An exposed stretch of β-structure is a hard thing to grip. Its backbone and any acidic side chains are already well served by water, so a binder has to replace the hydrogen bonds it displaces while also covering the nonpolar residues nearby. That was the problem on this DUF2442 domain-containing protein from Gammaproteobacteria, where the site combined strands, loops and a little helix.

Target sequence: MTLPKVSTVIAKPGYILVLKFTDGKTGEVCIAESLHGPLFEPLRKPENFLLAAVDDFGAVYWPLPECNHTPDYAPDALYRMLG

Starting nanobody: QVQLQESGGGLVQAGGSLRLTCALSERINSNFLLGWFRQPPGKEREFVASLLVQYDLTHYTDSVKGRFTISRDNAENTLYLQMNSLKTEDTAVYYCAAIKLGSRASRNDFQYWGQGTQVTVSS

Co-folded model of the target and the binder:
Amino acid sequence: MTLPKVSTVIAKPGYILVLKFTDGKTGEVCIAESLHGPLFEPLRKPENFLLAAVDDFGAVYWPLPECNHTPDYAPDALYRMLG
Amino acid sequence: QVQLQESGGGLVQAGGSLRLTCALSERINSNFLLGWFRQPPGKEREFVASLLVQYDLTHYTDSVKGRFTISRDNAENTLYLQMNSLKTEDTAVYYCAAIKLGSRASRNDFQYWGQGTQVTVSS
């Protein structure tokens, strides 16, 4: 099996990602439990979390305007969260 | 490919006002994060303001809060930066920028940039 790739992402309040993968799988995941530590703590702020985007390789990332560091989330982990 | 073009820069006295305009080549929709950045003389480009279109959520760097306002006009495909109570330290080349959220694109802070417009604030 090829590695999963996200094709679209929409962030919703409550730390929810609405995902579609390139194989057609869709669903929502809550990642609140992942939002700790220096890299992910800024995403607890809604104005940061709601910026979720997807890069050329199908990974979810957050382009935070005032930060030099870009949090990201592995697409295979998100795929597993959908079951 | 989103193309951006700034206008409205110029020379202004301290305490004055300018409104910057950014024309976008696409309609502004809920997928956009829009922003203004500036590059002061001899310094790195720095964040000024952003607008998350889906939630109409704005964010400003501390030095411009209460003086600058980011806004948009979807019918005209236009982003604005209203700059009031200008100070000499606001002198910079100002850039508008955009990210399309939710679709795959190169990983950068902002993916699409204008060429910039000069704002000069004299004392």

All structures and outcomes here came from a structure prediction model, and binding was never measured. Each variant was made from, and compared with, the best design up to that point, called the reference. Residues belong to the nanobody unless marked as the target's.

## Variant 1: L101→Q

L101→Q, in CDR3, ranked lower than the starting design. Neither version could be placed reliably on the target, so contacts could not explain the cost of trading leucine for a polar amide.

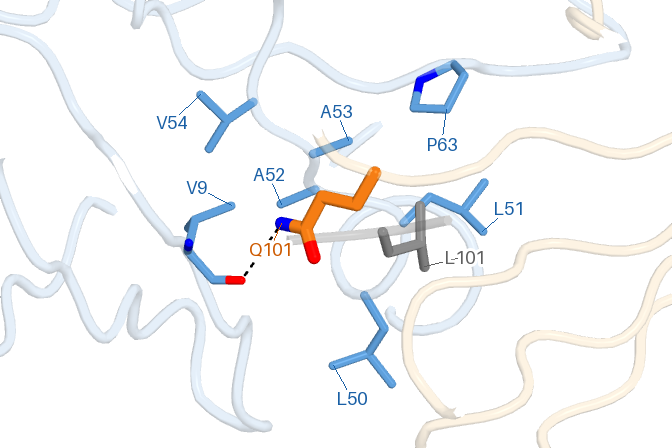
L101→Q near target L50 to V54, with the old side chain gray, the new one orange and target residues blue. Dashes in these pictures mark polar contacts in a single prediction; a bond that most other predictions lack is treated as absent in the text.

## Variant 2: I99→R

I99→R, also in CDR3, ranked lower. A branched hydrocarbon became a long, charged side chain, but the binding mode stayed too uncertain to interpret.

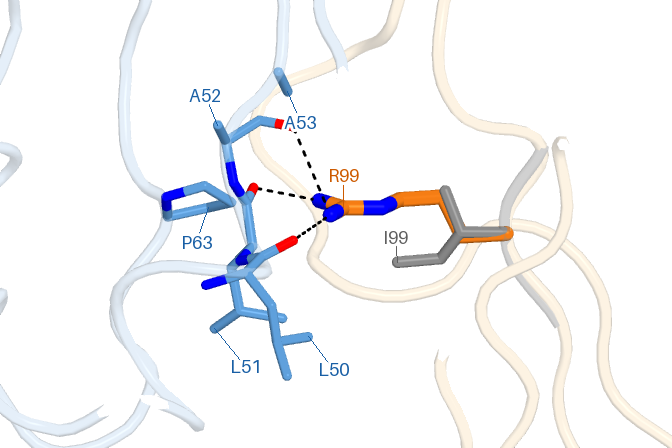
I99→R near target L51 and P63, with the old binder laid onto the new pose.

## Variant 3: A105→M + S106→Y + N108→L

The CDR3 combination A105→M + S106→Y + N108→L ranked below the reference. Extra bulk and hydrophobic surface did not settle the nanobody on the target, and no single edit could be blamed.

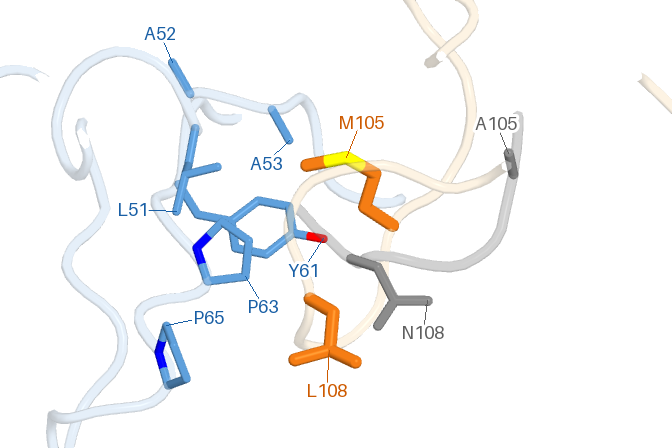
A105→M and N108→L near target Y61, P63 and P65, with the old binder laid onto the new pose.

## Variant 4: A105→P

With A105→P, the design ranked lower. Proline restricts the backbone and removes its NH donor, but without a dependable pose the cause remained open. The starting design was still the reference.

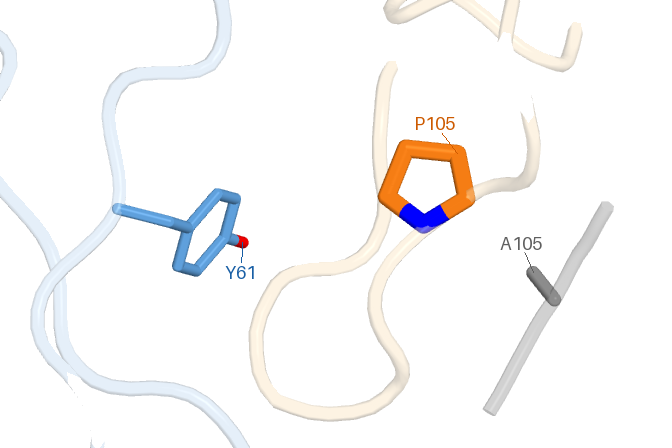
A105→P beside target Y61, with the old binder laid onto the new pose.

## Variant 5: Q54→R

Q54→R, in CDR2, ranked far higher and became the reference. The nanobody now had a well-defined pose, in which R54 lay against I10 on a target strand. Arginine's long aliphatic stem can cover a nonpolar residue while its charged tip stays in water. That may have helped, though the contact seemed too modest to explain the whole gain.

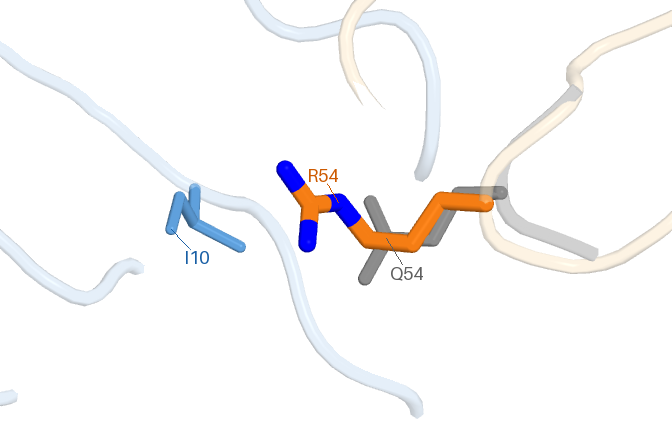
Q54→R beside target I10.

## Variant 6: A105→G

A105→G left the ranking about level and was not kept. Alanine and glycine both made main-chain hydrogen bonds with the backbone of target V54 and D56, which suggested that the methyl group mattered little. Nearby, L101 gained packing against target L51.

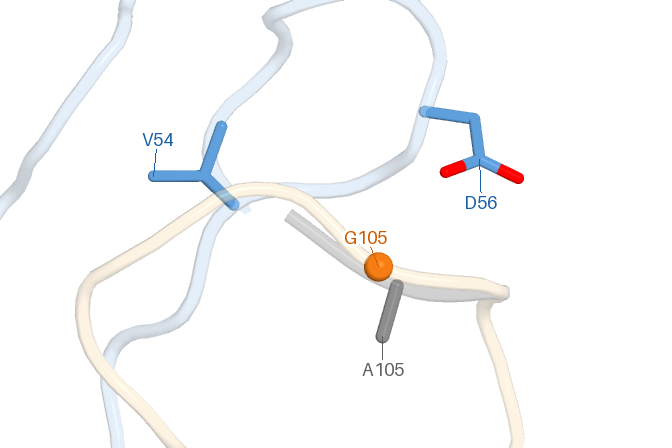
A105→G with target V54 and D56.

## Variant 7: L33→Y + S103→G + S106→P

L33→Y + S103→G + S106→P ranked higher, and all three edits were carried forward. In CDR1, Y33 rested on target L51 as leucine had. In CDR3, G103 kept a faint contact with target V54 and also grazed target S7.

S106 had hydrogen-bonded to target D56 through its backbone and side chain, whereas the backbone of P106 bonded to target Y61. Flexible glycine and rigid proline may have shaped the loop more suitably, but the edits were not tested separately.

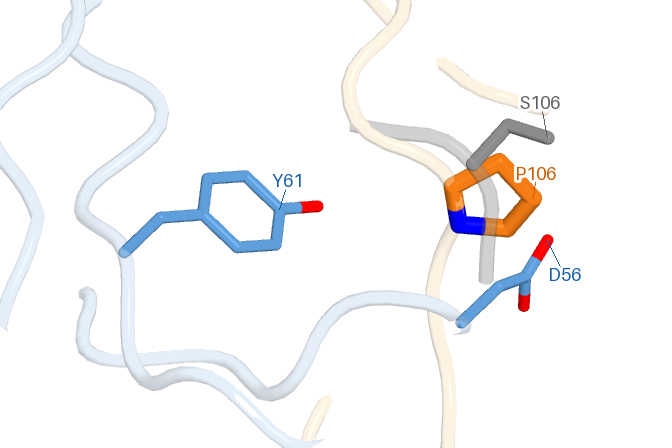
S106→P with target D56 and Y61.

## Variant 8: L101→S + G102→W + A105→V

L101→S + G102→W + A105→V ranked far lower. In the reference, L101 brushed target L51 to A53, G102 skimmed target S7 to V9, and the A105 backbone bonded to target V54 and Y61. The variant had no reliable placement. Tryptophan or branched valine may have crowded a loop that ran close to the target's strands, although losing leucine could also have contributed.

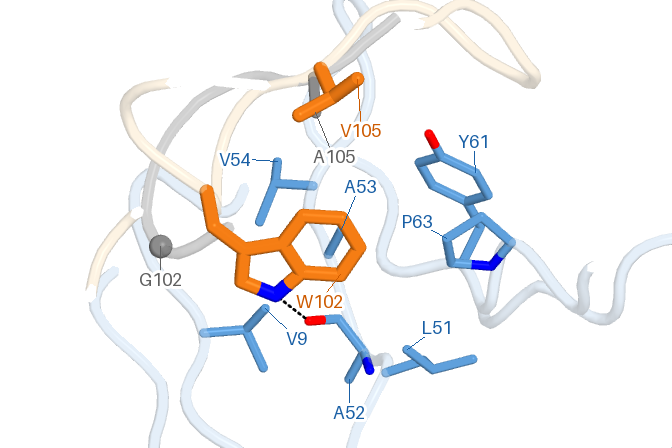
A105→V and G102→W with target V9, V54 and Y61.

## Variant 9: A105→W

On its own, A105→W ranked lower. The main chain still paired with target V54, and it exchanged its bond to target Y61 for one to the backbone of target D56. Since backbone pairing survived, the contacts gave no clear explanation, though the large indole may have been awkward to accommodate.

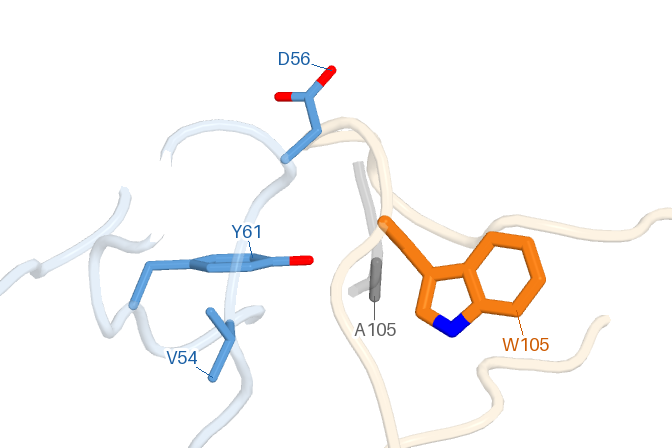
A105→W with target V54, D56 and Y61.

## Variant 10: F32→Y

F32→Y, in CDR1, ranked about the same, so the reference stood. Neither ring touched the target consistently, leaving the added hydroxyl without an evident partner there. Elsewhere, L57 lost its packing against target E47 at no apparent cost.

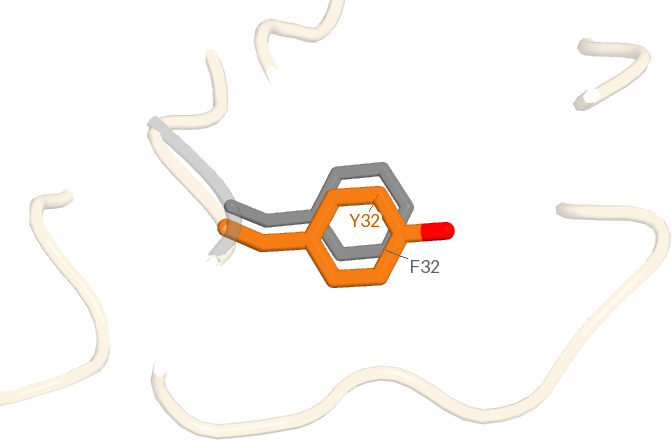
F32→Y, with no target residue close enough to be drawn.

## Variant 11: H59→N

The CDR2 edit H59→N ranked lower. Histidine had hydrogen-bonded to E66 in a target loop, while asparagine made no lasting contact. Asparagine can also donate to a carboxylate, so its shorter reach was the likely problem.

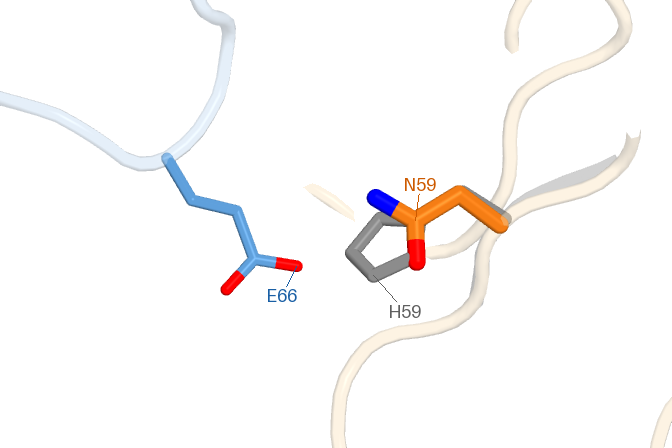
H59→N with target E66.

## Variant 12: G102→S + R107→Q + F110→V

G102→S + R107→Q + F110→V, all in CDR3, ranked far below the reference, and the pose became uncertain. R107 had lain against target D55, Y61 and D72, forming salt bridges with the aspartates. G102 had only light contacts, as did F110 at target P65. Removing the positive charge was therefore the leading suspect, although this variant did not isolate it.

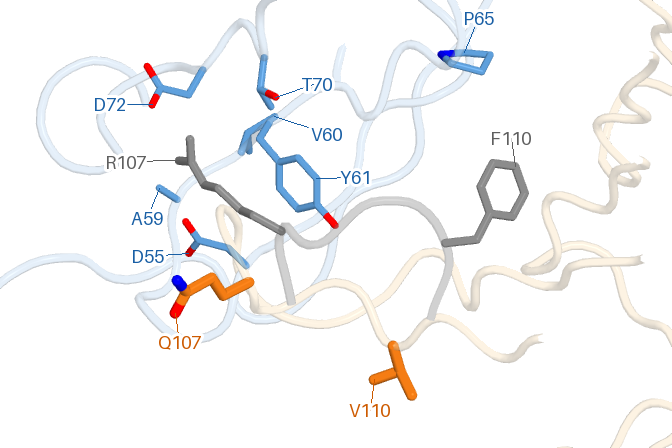
R107→Q and F110→V with target D55, Y61, P65 and D72, the variant laid onto the reference pose.

## Variant 13: L101→I + R107→G + F110→Y

With L101→I + R107→G + F110→Y, the design ranked far lower and could no longer be placed with confidence. The edits at 101 and 110 were chemically mild, whereas glycine removed the entire side chain that had bridged target D55 and D72. This again pointed to R107 without clearing the other edits.

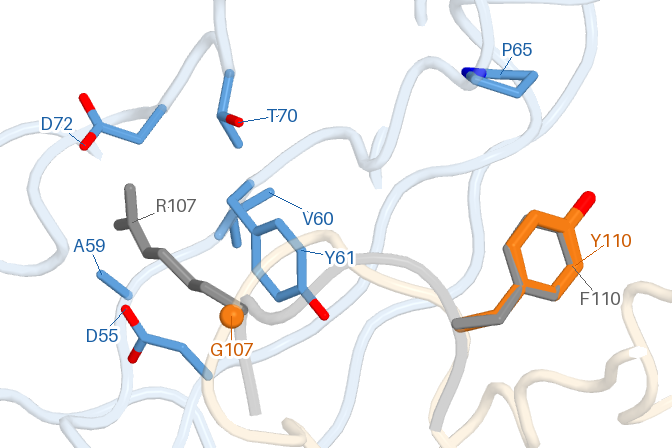
R107→G and F110→Y with target D55, Y61, P65 and D72, the variant laid onto the reference pose.

## Variant 14: R107→K

R107→K alone ranked far lower. Lysine still lay against target D55 and Y61 and kept the salt bridge to target D72, but the bridge to target D55 disappeared. A new hydrogen bond from N108 to target T70 did not compensate.

Positive charge was evidently not enough. Arginine's broad, flat guanidinium donates hydrogen bonds in several directions, and it probably spanned the aspartates in a way that lysine's compact ammonium could not.

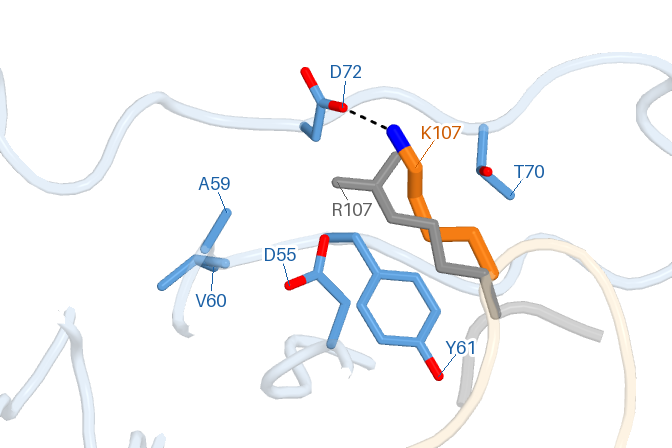
R107→K with target D55, Y61, T70 and D72.

## Variant 15: K100→D + G102→Q + A105→G

K100→D + G102→Q + A105→G ranked higher and became the reference. Position 100 had no persistent target contact with either charge. Where G102 had only skimmed the surface, Q102 lay against target T8 and hydrogen-bonded to the backbone of target V9. G105 paired with the main chain of target D56, replacing alanine's bonds to target V54 and Y61.

Other residues gained contacts too: Y33 met target P65, while L101 settled against target A53 and paired with the backbone of target V54. The glutamine offered a plausible explanation, especially as A105→G had been neutral earlier, but the gain belonged to the whole set.

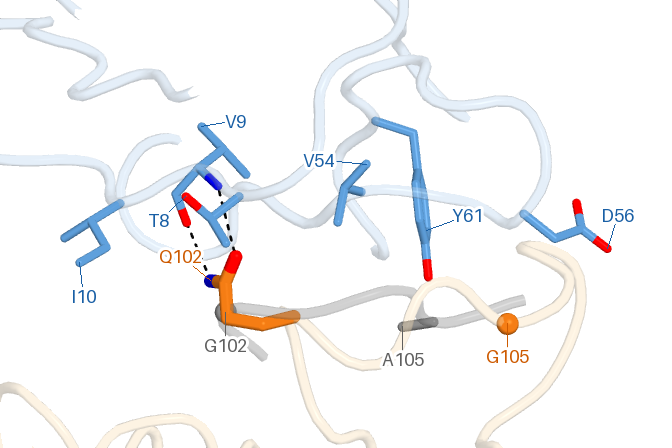
G102→Q and A105→G with target T8, V9, V54 and D56.

## Variant 16: R104→Y

R104→Y, in CDR3, ranked lower. R104 had leaned on target V54 and paired its main chain with those of target V54 and D56. Tyrosine lay across target V54 to D56 and bonded to the backbone of target V6, but the main-chain pairing was gone. That pairing was apparently worth more than the added side-chain contact.

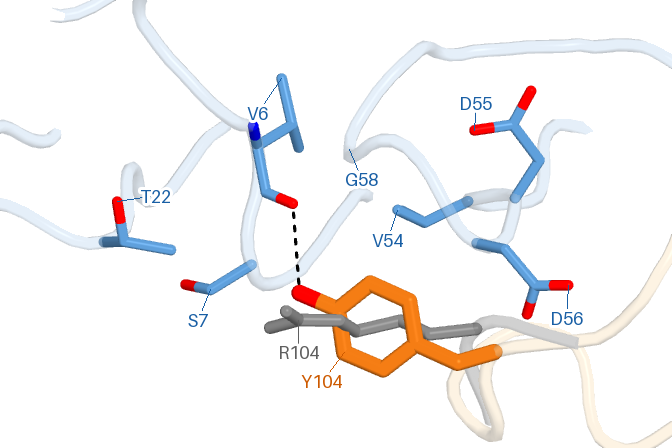
R104→Y with target V6, V54, D55 and D56.

## Variant 17: L57→S + I99→V + R104→W

L57→S + I99→V + R104→W ranked far lower, with no trustworthy pose. The edits shortened L57, which had grazed target E47 and L50 from CDR2, and trimmed I99, which had rested on target P63. They also put a bulky ring at 104. Disturbed backbone pairing would fit the tyrosine result, but lost nonpolar contact could have contributed as well.

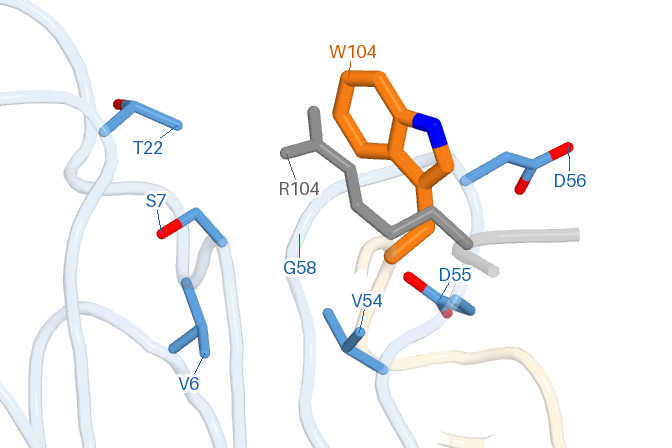
R104→W with target V6, V54 and D56, the variant laid onto the reference pose.

## Variant 18: Q102→G + R104→F + G105→S

The set Q102→G + R104→F + G105→S ranked lower. G102 gave up the contacts with target T8 and V9. F104 touched target S7, V54 and D55 but, like tyrosine, lacked the main-chain pairing. S105 bonded to target V54 and Y61 instead of target D56.

Y33 also lost its contact with target P65, and L101 its backbone bond to target V54. The loop seemed to have shifted along the strand, though no edit could be singled out.

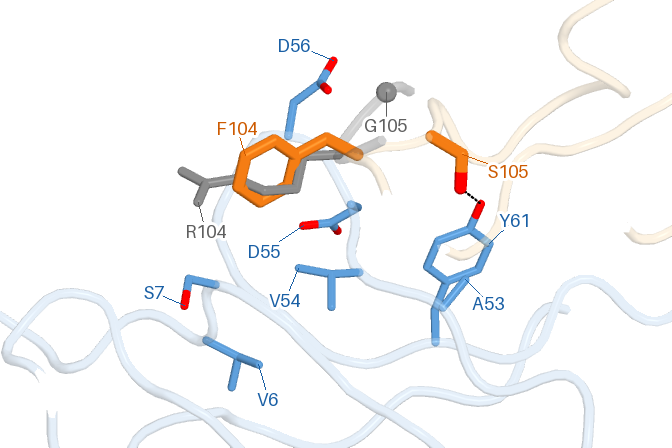
R104→F and G105→S with target S7, V54, D55 and Y61.

## Variant 19: L101→Q

L101→Q ranked higher and was kept. Glutamine preserved leucine's packing on target A53 and its main-chain bond with target V54, and its amide added hydrogen bonds to the backbone of target L50, L51 and A52. The end of a helix often leaves backbone groups unpaired, which probably made an amide a good fit here. Y33 moved from target P65 to P63, framework F37 met target P65, and R107 reached target T70.

The same edit had ranked lower in the starting design. Hydrogen bonds need precise geometry, so glutamine presumably paid off only once the loop was positioned against the target.

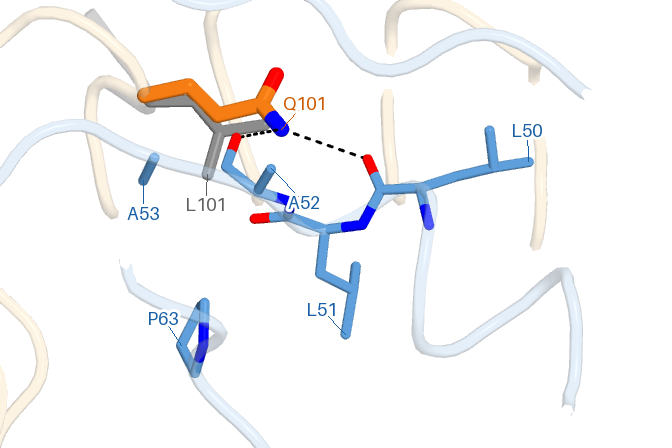
L101→Q with target L50, L51, A52 and A53.

## The resulting design

Variant 19 was the best overall, ranking far higher than the start, with a confidently predicted interface. It carried L33→Y + Q54→R + K100→D + L101→Q + G102→Q + S103→G + A105→G + S106→P.

Final sequence: QVQLQESGGGLVQAGGSLRLTCALSERINSNFYLGWFRQPPGKEREFVASLLVRYDLTHYTDSVKGRFTISRDNAENTLYLQMNSLKTEDTAVYYCAAIDQQGRGPRNDFQYWGQGTQVTVSS

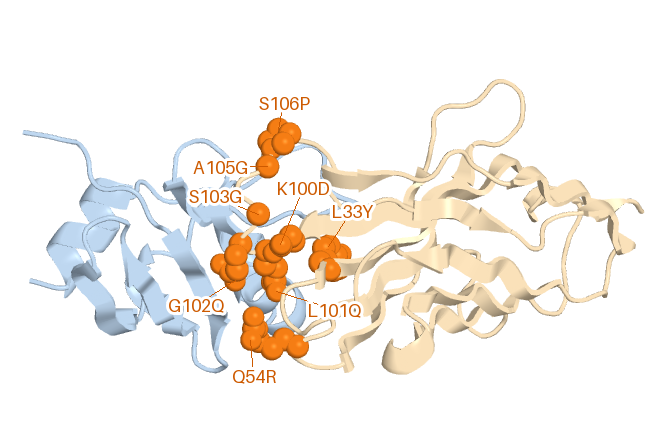
The final complex, with the target pale blue, the binder pale orange and side chains that differ from the start as orange spheres.

## What this target wanted

The predictions favored a CDR3 that paired its backbone with target V54 and D56 through Q101, R104 and G105. Glutamines at 101 and 102 reached further target backbone groups with their amides, and a small residue, glycine or alanine, suited 105. The clearest side-chain requirement was arginine at 107, lying against target Y61 and bridging target D55 and D72.

In CDR2, the predictions favored arginine at 54 against target I10 and histidine at 59 within reach of target E66. Nonpolar and aromatic residues completed the modelled interface: Y33, L52 and Y55 around target L50 and L51, and I99, F37 and F47 around target P63 and P65. Their individual contributions to that interface were not isolated.

The changes to avoid were replacing R107, even with lysine, shortening H59, putting an aromatic ring at 104 and adding bulk at 105. Along this loop, the predictions preferred well-placed hydrogen bonds to extra hydrophobic surface.